# Substitutions in an antibody Fv modelled against the UvrC GIY-YIG domain

A loop glutamate, met by arginines from the starting antibody's heavy chain, was the most distinctive residue of the target site. The target was the GIY-YIG domain of UvrABC system protein C from Helicobacter hepaticus. The structures and the effect of every sequence change came from prediction, not measurement.

Target sequence: TQSGIYQFFDNEDTLLYVGKAKNLKNRIKSYLSIENKHIVPKNNLSPRIALMVSQITRIHTLLTNNEQDALILENSLIKSLKPKYNI

Starting Fv: VH: QVQLVQSGAEVKKPGASVKVSCKASGYTFTDHLIHWVRQAPGQGLEWMGRIRPNYGNTKYAPRLQDRVTMTRDTSTSTVYMELSSLRSEDTAVYYCARDQGKSQPLAYWGQGTTVTVSS VL: DVVMTQSPLSLPVTLGQPASISCKSSQSLENILGVTYLNWFQQRPGQSPRRLIYELDGRDSGVPDRFSGSGSGTDFTLKISRVEAEDVGVYYCMQRFGAPKTFGQGTRLEIK

Co-folded model of the target and the binder:
């Protein structure tokens, strides 16, 4: 229910992906679930995205006031940090 | 069996450097991170940094980053931690430790290496 | 850095009695999905640390079920339901929510 950006990290603290959402929790749950303390990729992900999700060990979020601020922040982070799985 | 076997105790003077080794066995060396954690006498644990053995890339605790260097030798499955410009406050037991799987750090620990810095 | 504060620092316990160790963090260790990035370690006298609990309440393999972790947000507890002689040592909480990883100062458990 909160808009902002999310960041996926692997066990080396490599930034795998930056995304934005109107509802951060729902968006993250579209990628994965937590089962017995393990991140489990959703079944219908593409092979590339499933590979990315299999590497996640830490999830951070950063709230924004609105979707436009989330878009601006997302674009800035993608440009500056060049996350491994962003296009 | 996962094993991390460290080099022996060291006594150093202030201003010197120390290099501690950690030899890994019982698993594919390049598959897991190795962390270094130290423990000063009568004090708690301090995370120093980690190395990814397959490429040698590192991340260090900000407090130590200008004095610590971590390297590895994949042919001997060995990680090294070097701490320079030693001070008496660097007297500690130094541990290497390995992650367990993809998300759970510090699962397997070496036996520790005592480094004493005294004049 | 995230500061981890343990209490008590010294915990004498009678054999067979319960023990409880508190750990507080300077910020929440819980992500948006409810995962809590808090681990507990045991260090027996003269030994290296051993991980007991991962992600708040997950027991590592080989850890007796008398050990349990609980808490939320910034307040965490390690409980030992019935202390045994082998439980003597120092116990540390650690966070991996923020960088760098940081530990509490330790709680020394002793048999009185």
């Amino acid at each position: 229910t909160q808009s902002g950006i999310y960041q996926f990290f692997d066990n080396e603290d490599t930034l795998l992906y930056v995304g934005k959402a109107k509802n951060l929790k729902n968006r993250i749950k579209s990628y994965l679930s937590i089962e017995n303390k393990h991140i489990v990729p959703k079944n219908n992900l593409s092979p590339r995205i499933a590979l990315m999700v299999s590497q996640i060990t830490r999830i951070h979020t950063l709230l924004t006031n609105n979707e436009q601020d989330a878009l601006i922040l997302e674009n800035s982070l993608i440009k500056s940090l060049k996350p491994k799985y962003n296009i | 069996q996962v094993q991390l076997v460290q080099s022996g105790a060291e006594v150093k003077k202030p201003g010197a450097s120390v290099k501690v080794s950690c030899k890994a066995s019982g698993y594919t060396f390049t598959d897991h991170l190795i962390h270094w954690v130290r423990q000063a006498p009568g004090q708690g644990l301090e995370w120093m940094g980690r190395i990814r053995p397959n490429y040698g890339n590192t991340k260090y605790a900000p407090r130590l980053q200008d004095r610590v260097t971590m390297t590895r030798d994949t042919s001997t499955s060995t990680v090294y931690m070097e701490l320079s410009s030693l001070r008496s406050e660097d007297t500690a037991v130094y541990y290497c430790a390995r992650d367990q799987g993809k998300s759970q750090p510090l699962a397997y620990w070496g036996q520790g290496t005592t480094v004493t810095v005294s004049s | 850095d995230v500061v981890m504060t343990q209490s008590p620092l010294s915990l004498p316990v009678t054999l067979g009695q319960p023990a409880s160790i508190s750990c507080k963090s300077s910020q929440s260790l819980e992500n948006i999905l409810g995962v809590t990035y808090l681990n507990w370690f045991q260090q027996r006298p003269g030994q290296s640390p051993r991980r007991l609990i991962y992600e708040l309440d997950g027991r590592d393999s080989g850890v007796p079920d008398r050990f349990s972790g609980s808490g939320s947000g910034t307040d965490f507890t390690l409980k030992i339901s019935r202390v045994e002689a082998e439980d003597v040592g120092v116990y540390y909480c650690m966070q991996r929510f923020g960088a760098p990883k940081t530990f509490g100062q330790g709680t020394r458990l002793e048999i009185k």

Numbering is sequential along each chain. Each round was compared with the parent, the best design up to that point, and substitutions were kept only where stated.

Round 1. Light-chain R96Y replaced a CDR-L3 arginine that only grazed target Thr57 and Arg58. The variant far outperformed the start in silico and became the parent. The tyrosine itself made little contact, but heavy-chain Asn57 gained a hydrogen bond to target Glu12, and light-chain Glu55 a salt bridge to target Lys37. Removing a positive charge near target Arg58 may have let the interface settle.

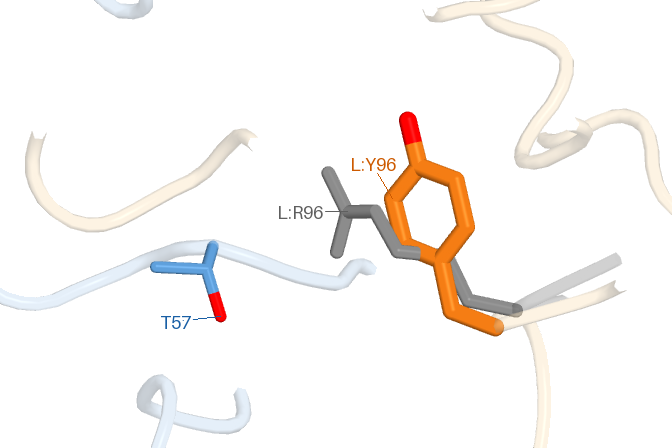
Light-chain R96Y is shown near target Thr57, with the old side chain gray, the new one orange and the target blue. Dashes in these pictures mark polar contacts in a single prediction; the text goes by what most predictions agree on, which may be fewer bonds.

Round 2. Light-chain F97W enlarged a CDR-L3 residue that lay against target His60 and made backbone hydrogen bonds to Arg58 and His60. The predicted effect was positive, and the substitution was kept. Tryptophan preserved those contacts and added a side-chain hydrogen bond to His60. Its indole NH or its broader ring could account for the gain.

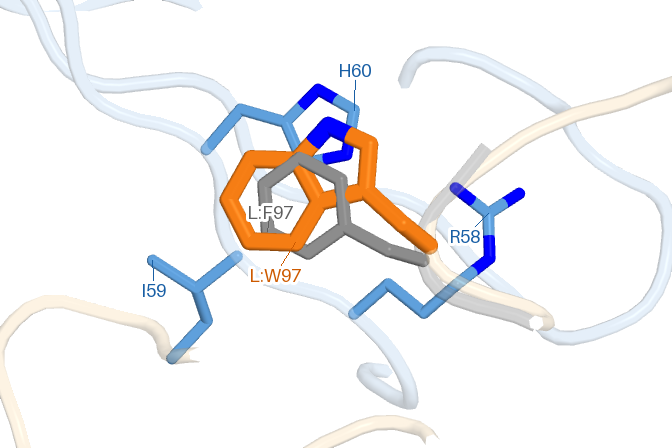
Light-chain F97W is shown with target Arg58, Ile59 and His60.

Round 3. Light-chain V35W altered a CDR-L1 valine resting on target Ile34. It was predicted to be harmless, though no improvement. The ring also reached target Lys37 and His38, but contacts elsewhere were lost, including that of heavy-chain Ser103 with target Thr57, so gains and losses may have cancelled.

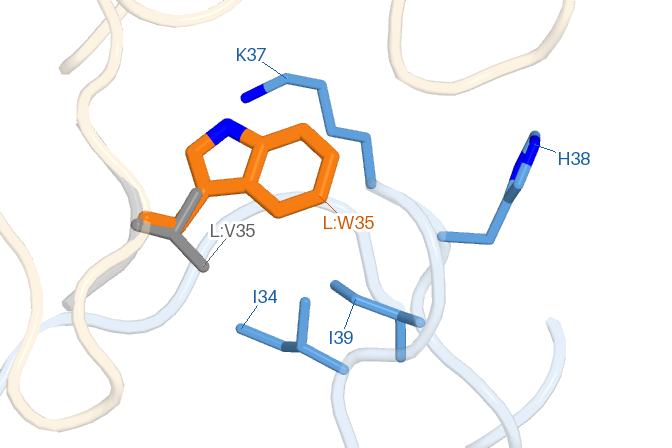
Light-chain V35W is shown with target Ile34, Lys37, His38 and Ile39.

Round 4. Light-chain W97Y exchanged the ring lying against target His60. The calculation disfavored it. Tyrosine retained the packing and backbone bonds but, like phenylalanine, made no side-chain hydrogen bond, which suggested that the indole fitted better than either smaller ring.

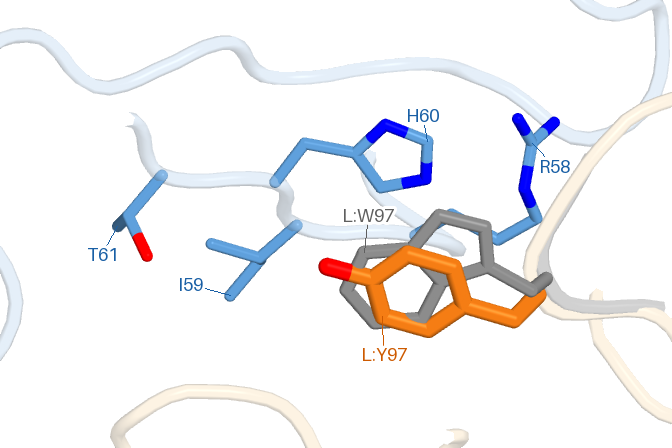
Light-chain W97Y is shown beside target Arg58 through Thr61.

Round 5. Heavy-chain N57R + light-chain V35Y changed a CDR-H2 asparagine hydrogen-bonded to target Glu12 and the valine on target Ile34. The predicted effect was neutral. The arginine formed a salt bridge with Glu12 and a hydrogen bond to target Thr14, while the tyrosine extended to target Lys37. The added contacts may only have repaid the cost of ordering and desolvating larger side chains.

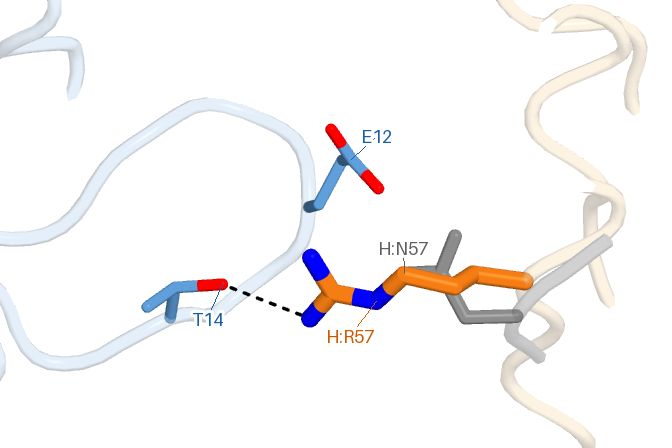
Heavy-chain N57R is shown with target Glu12 and Thr14.

Round 6. Light-chain G58W put a side chain on a CDR-L2 glycine that just brushed target Lys37. This variant underperformed in silico. Tryptophan leaned on the lysine, which lost its contact with light-chain Tyr54 and its salt bridge with light-chain Glu55. The ring probably displaced better partners.

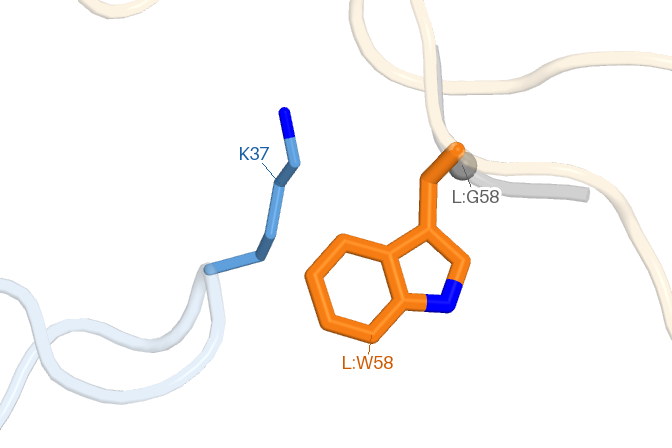
Light-chain G58W is shown beside target Lys37.

Round 7. Heavy-chain N57D converted the amide hydrogen-bonded to target Glu12 into an acid. The change was predicted to be harmful. The hydrogen bond gave way to like charges at close range, and because the shape hardly changed, repulsion and the missing donor were the likely causes.

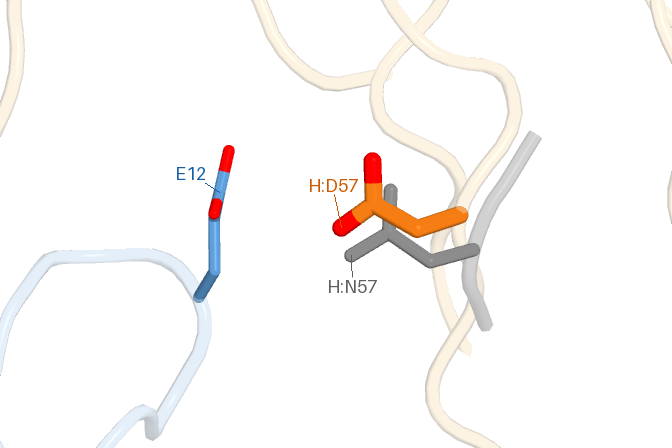
Heavy-chain N57D is shown beside target Glu12.

Round 8. Light-chain Y37D replaced a CDR-L1 tyrosine that lay against target Arg58 and hydrogen-bonded to the backbone of Ile59. It was strongly disfavored by the calculation. The complex could not be modelled reliably, so its contacts were unknown. Aspartate could complement the arginine's charge, but presumably lacked the reach and surface of the ring.

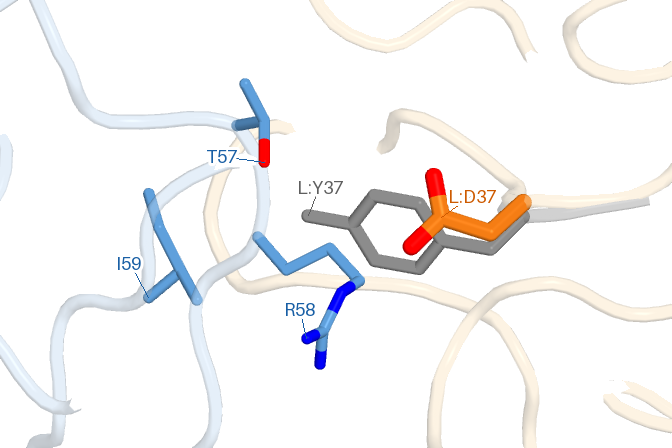
Light-chain Y37D is laid onto the parent's pose beside target Thr57, Arg58 and Ile59.

Round 9. Heavy-chain R50N + light-chain I32L altered a CDR-H2 arginine that contacted target Glu12 and bonded to its backbone, and a CDR-L1 isoleucine nestled among target Leu24, Lys25 and Thr61. The predicted effect was negative. Asparagine scarcely reached the target loop, while leucine traded Lys25 for target Leu63 and made a backbone hydrogen bond to Thr61. The weaker hold on Glu12 was a plausible cause, but neither substitution was tested alone.

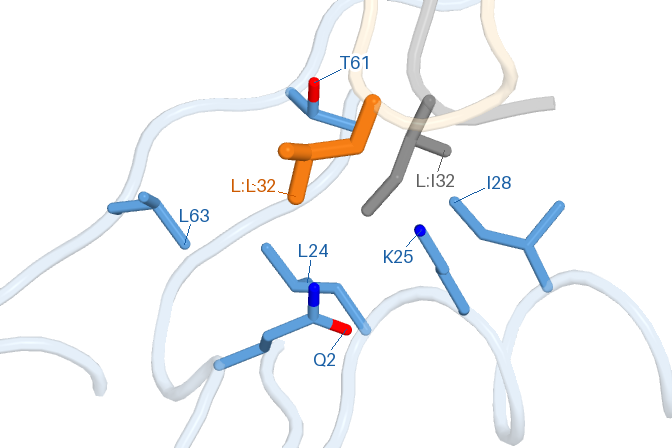
Light-chain I32L is shown among target Gln2, Leu24, Lys25, Ile28, Thr61 and Leu63.

Round 10. Light-chain Y37N placed a neutral amide where tyrosine met target Arg58 and the Ile59 backbone. It underperformed by a wide margin in silico, and no dependable pose emerged. Taken with round 8, this pointed to loss of the tyrosine, more than added charge, as the problem.

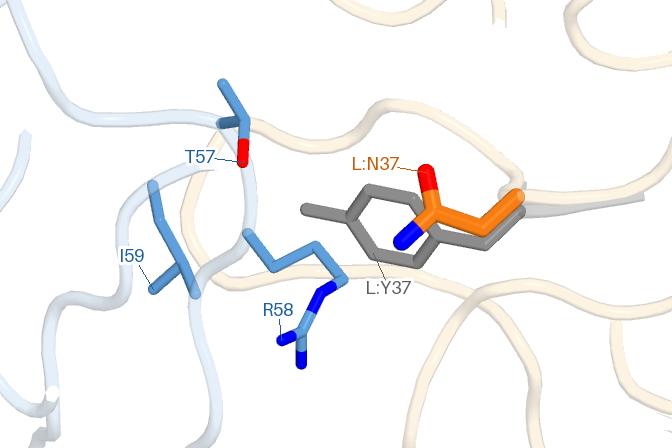
Light-chain Y37N is laid onto the parent's pose beside target Thr57, Arg58 and Ile59.

Round 11. Light-chain Y96Q + A99R changed CDR-L3 residues in marginal contact with target Arg58 and Asp13, respectively. The pair was disfavored by the calculation. Glutamine made a backbone hydrogen bond to Arg58 and arginine a salt bridge with Asp13, but CDR-H3 contacts with target Asn11 and Thr57 disappeared, as did the bridge from light-chain Glu55 to target Lys37. These losses may have outweighed the gains, although neither substitution could be singled out.

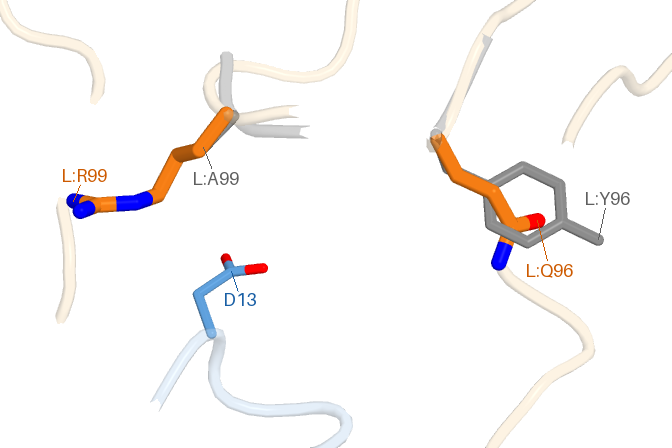
Light-chain Y96Q + A99R is shown with target Asp13.

Round 12. Light-chain L33V + G98P changed a CDR-L1 leucine seated against target Lys25, Ile28, Lys29 and Ile34, and a CDR-L3 glycine skirting target Arg58. The predicted effect was strongly negative. Valine no longer reached Lys25, and among other losses light-chain Trp97 gave up its backbone bond to Arg58. Reduced packing on the helix, a loop constrained by proline, or both could have been responsible.

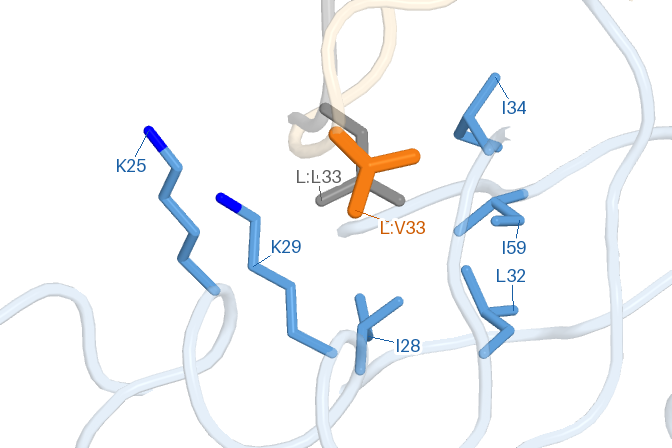
Light-chain L33V is shown among target Lys25, Ile28, Lys29, Leu32, Ile34 and Ile59.

Round 13. Heavy-chain R52N + light-chain G98A replaced a CDR-H2 arginine salt-bridged to target Glu12 and the glycine near target Arg58. The variant outperformed the parent in silico, and both substitutions were carried forward. Asparagine hydrogen-bonded to Glu12, heavy-chain Arg50 took over the salt bridge, and light-chain Asn31 met target Ile59. Alanine made little contact. Less crowding around Glu12 or a steadier CDR-L3 might explain the gain, but their contributions were not separated.

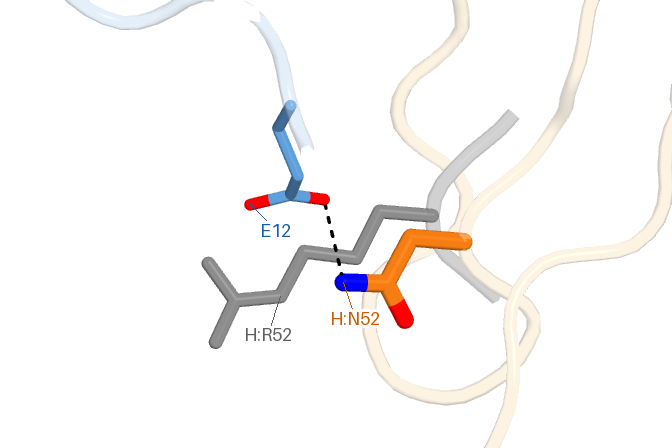
Heavy-chain R52N is shown beside target Glu12.

Round 14. Heavy-chain L33R introduced a charge at a CDR-H1 leucine lying against target Asn11 and Glu12. It was predicted to be very harmful. Arginine touched Asn11 and bonded to its backbone, but lost contact with Glu12 instead of pairing with it. A compact nonpolar side chain apparently suited this spot better.

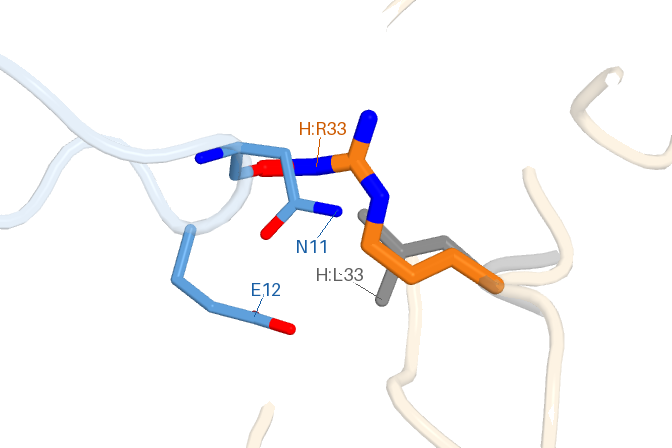
Heavy-chain L33R is shown with target Asn11 and Glu12.

Round 15. Heavy-chain R50K + light-chain Y96F changed the arginine now bridged to target Glu12 and the tyrosine near target Arg58. The calculation rated the variant about level with the parent. Lysine stayed against Glu12 but shifted its hydrogen bond to the target Asn11 backbone and its salt bridge to Asp13, while phenylalanine remained peripheral. This suggested that another cation could serve the acidic loop and that the tyrosine hydroxyl was dispensable.

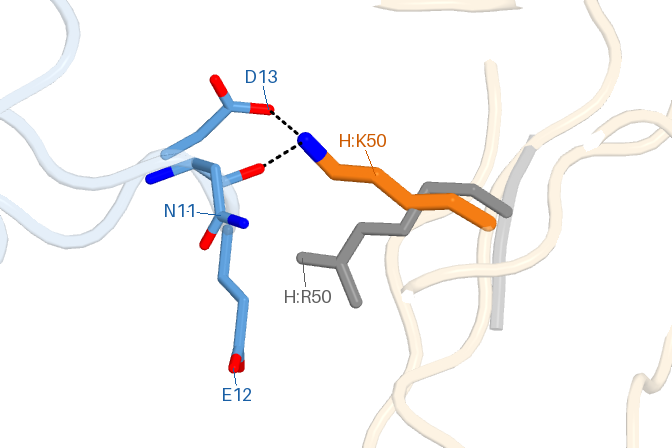
Heavy-chain R50K is shown with target Asn11, Glu12 and Asp13.

Round 16. Light-chain Y37R + W97F replaced the aromatic residues holding the target strand from Arg58 to His60. The calculation strongly disfavored the pair and gave no trustworthy pose. Earlier rounds implicated both changes, especially loss of the tyrosine, and the new arginine may also have repelled target Arg58.

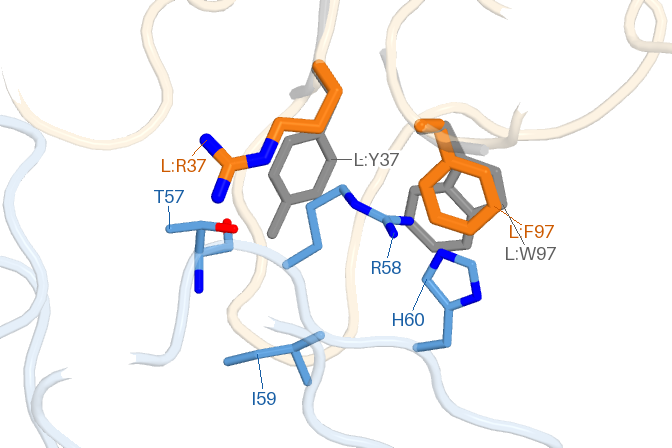
Light-chain Y37R + W97F is laid onto the parent's pose beside target Thr57 through His60.

Round 17. Heavy-chain S103H enlarged a CDR-H3 serine touching target Thr57. The substitution was predicted to be harmless but brought no advantage. Histidine kept that contact and reached target His38, perhaps offsetting a lost backbone hydrogen bond between heavy-chain Lys102 and target Asn11.

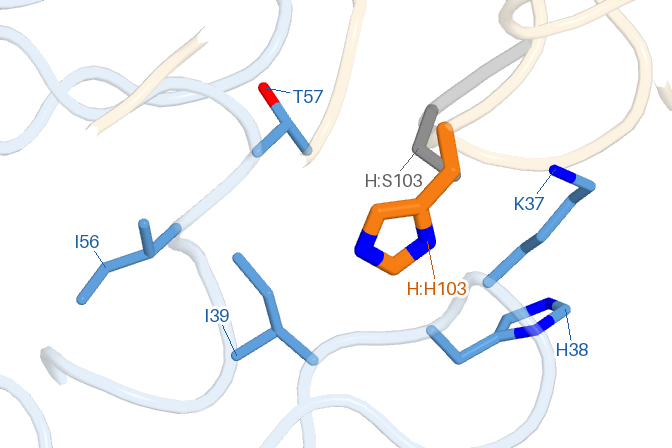
Heavy-chain S103H is shown with target Lys37, His38, Ile39, Ile56 and Thr57.

The best design came from round 13 and carried heavy-chain R52N with light-chain R96Y + F97W + G98A. It far outperformed the start in silico, and its interface was predicted with confidence.

Final Fv: VH: QVQLVQSGAEVKKPGASVKVSCKASGYTFTDHLIHWVRQAPGQGLEWMGRINPNYGNTKYAPRLQDRVTMTRDTSTSTVYMELSSLRSEDTAVYYCARDQGKSQPLAYWGQGTTVTVSS VL: DVVMTQSPLSLPVTLGQPASISCKSSQSLENILGVTYLNWFQQRPGQSPRRLIYELDGRDSGVPDRFSGSGSGTDFTLKISRVEAEDVGVYYCMQYWAAPKTFGQGTRLEIK

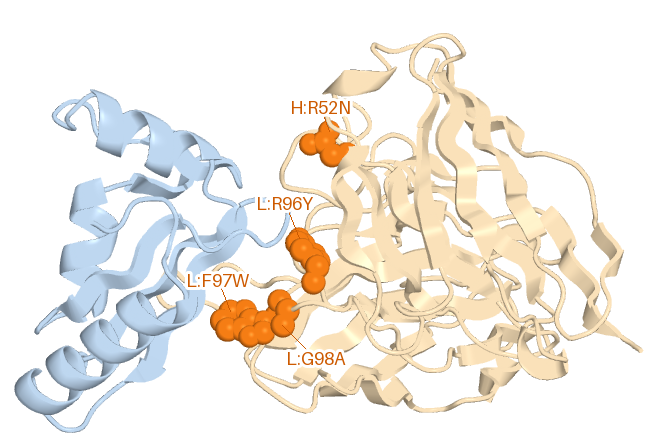
The final complex is shown with the target pale blue, the binder pale orange and side chains that differ from the start as orange spheres.

Along the target strand from Arg58 to His60, the predictions favored aromatic side chains. Light-chain Tyr37 supplied packing and a hydrogen bond to the target backbone, and every variant lacking it fared far worse. Tryptophan was preferred at light-chain position 97, although its side-chain hydrogen bond was absent from the final model, so ring size may have mattered more. Light-chain position 96 did much better with tyrosine than arginine, and phenylalanine appeared acceptable.

At the target's Glu12 loop, the favored heavy-chain arrangement was leucine at position 33, a cation at 50 and hydrogen-bond donors at 52 and 57. Light-chain Ile32 and Leu33 covered the target helix with nonpolar side chains, though they were varied only in paired substitutions. Light-chain Tyr54, Glu55 and Asp57 gave target Lys37 a ring and negative charge.

The predictions argued against arginine at heavy-chain position 33, aspartate at heavy-chain 57, tryptophan at light-chain 58 and possibly proline at light-chain 98. Larger rings at light-chain 35 and heavy-chain 103 reached more of the target without a predicted benefit.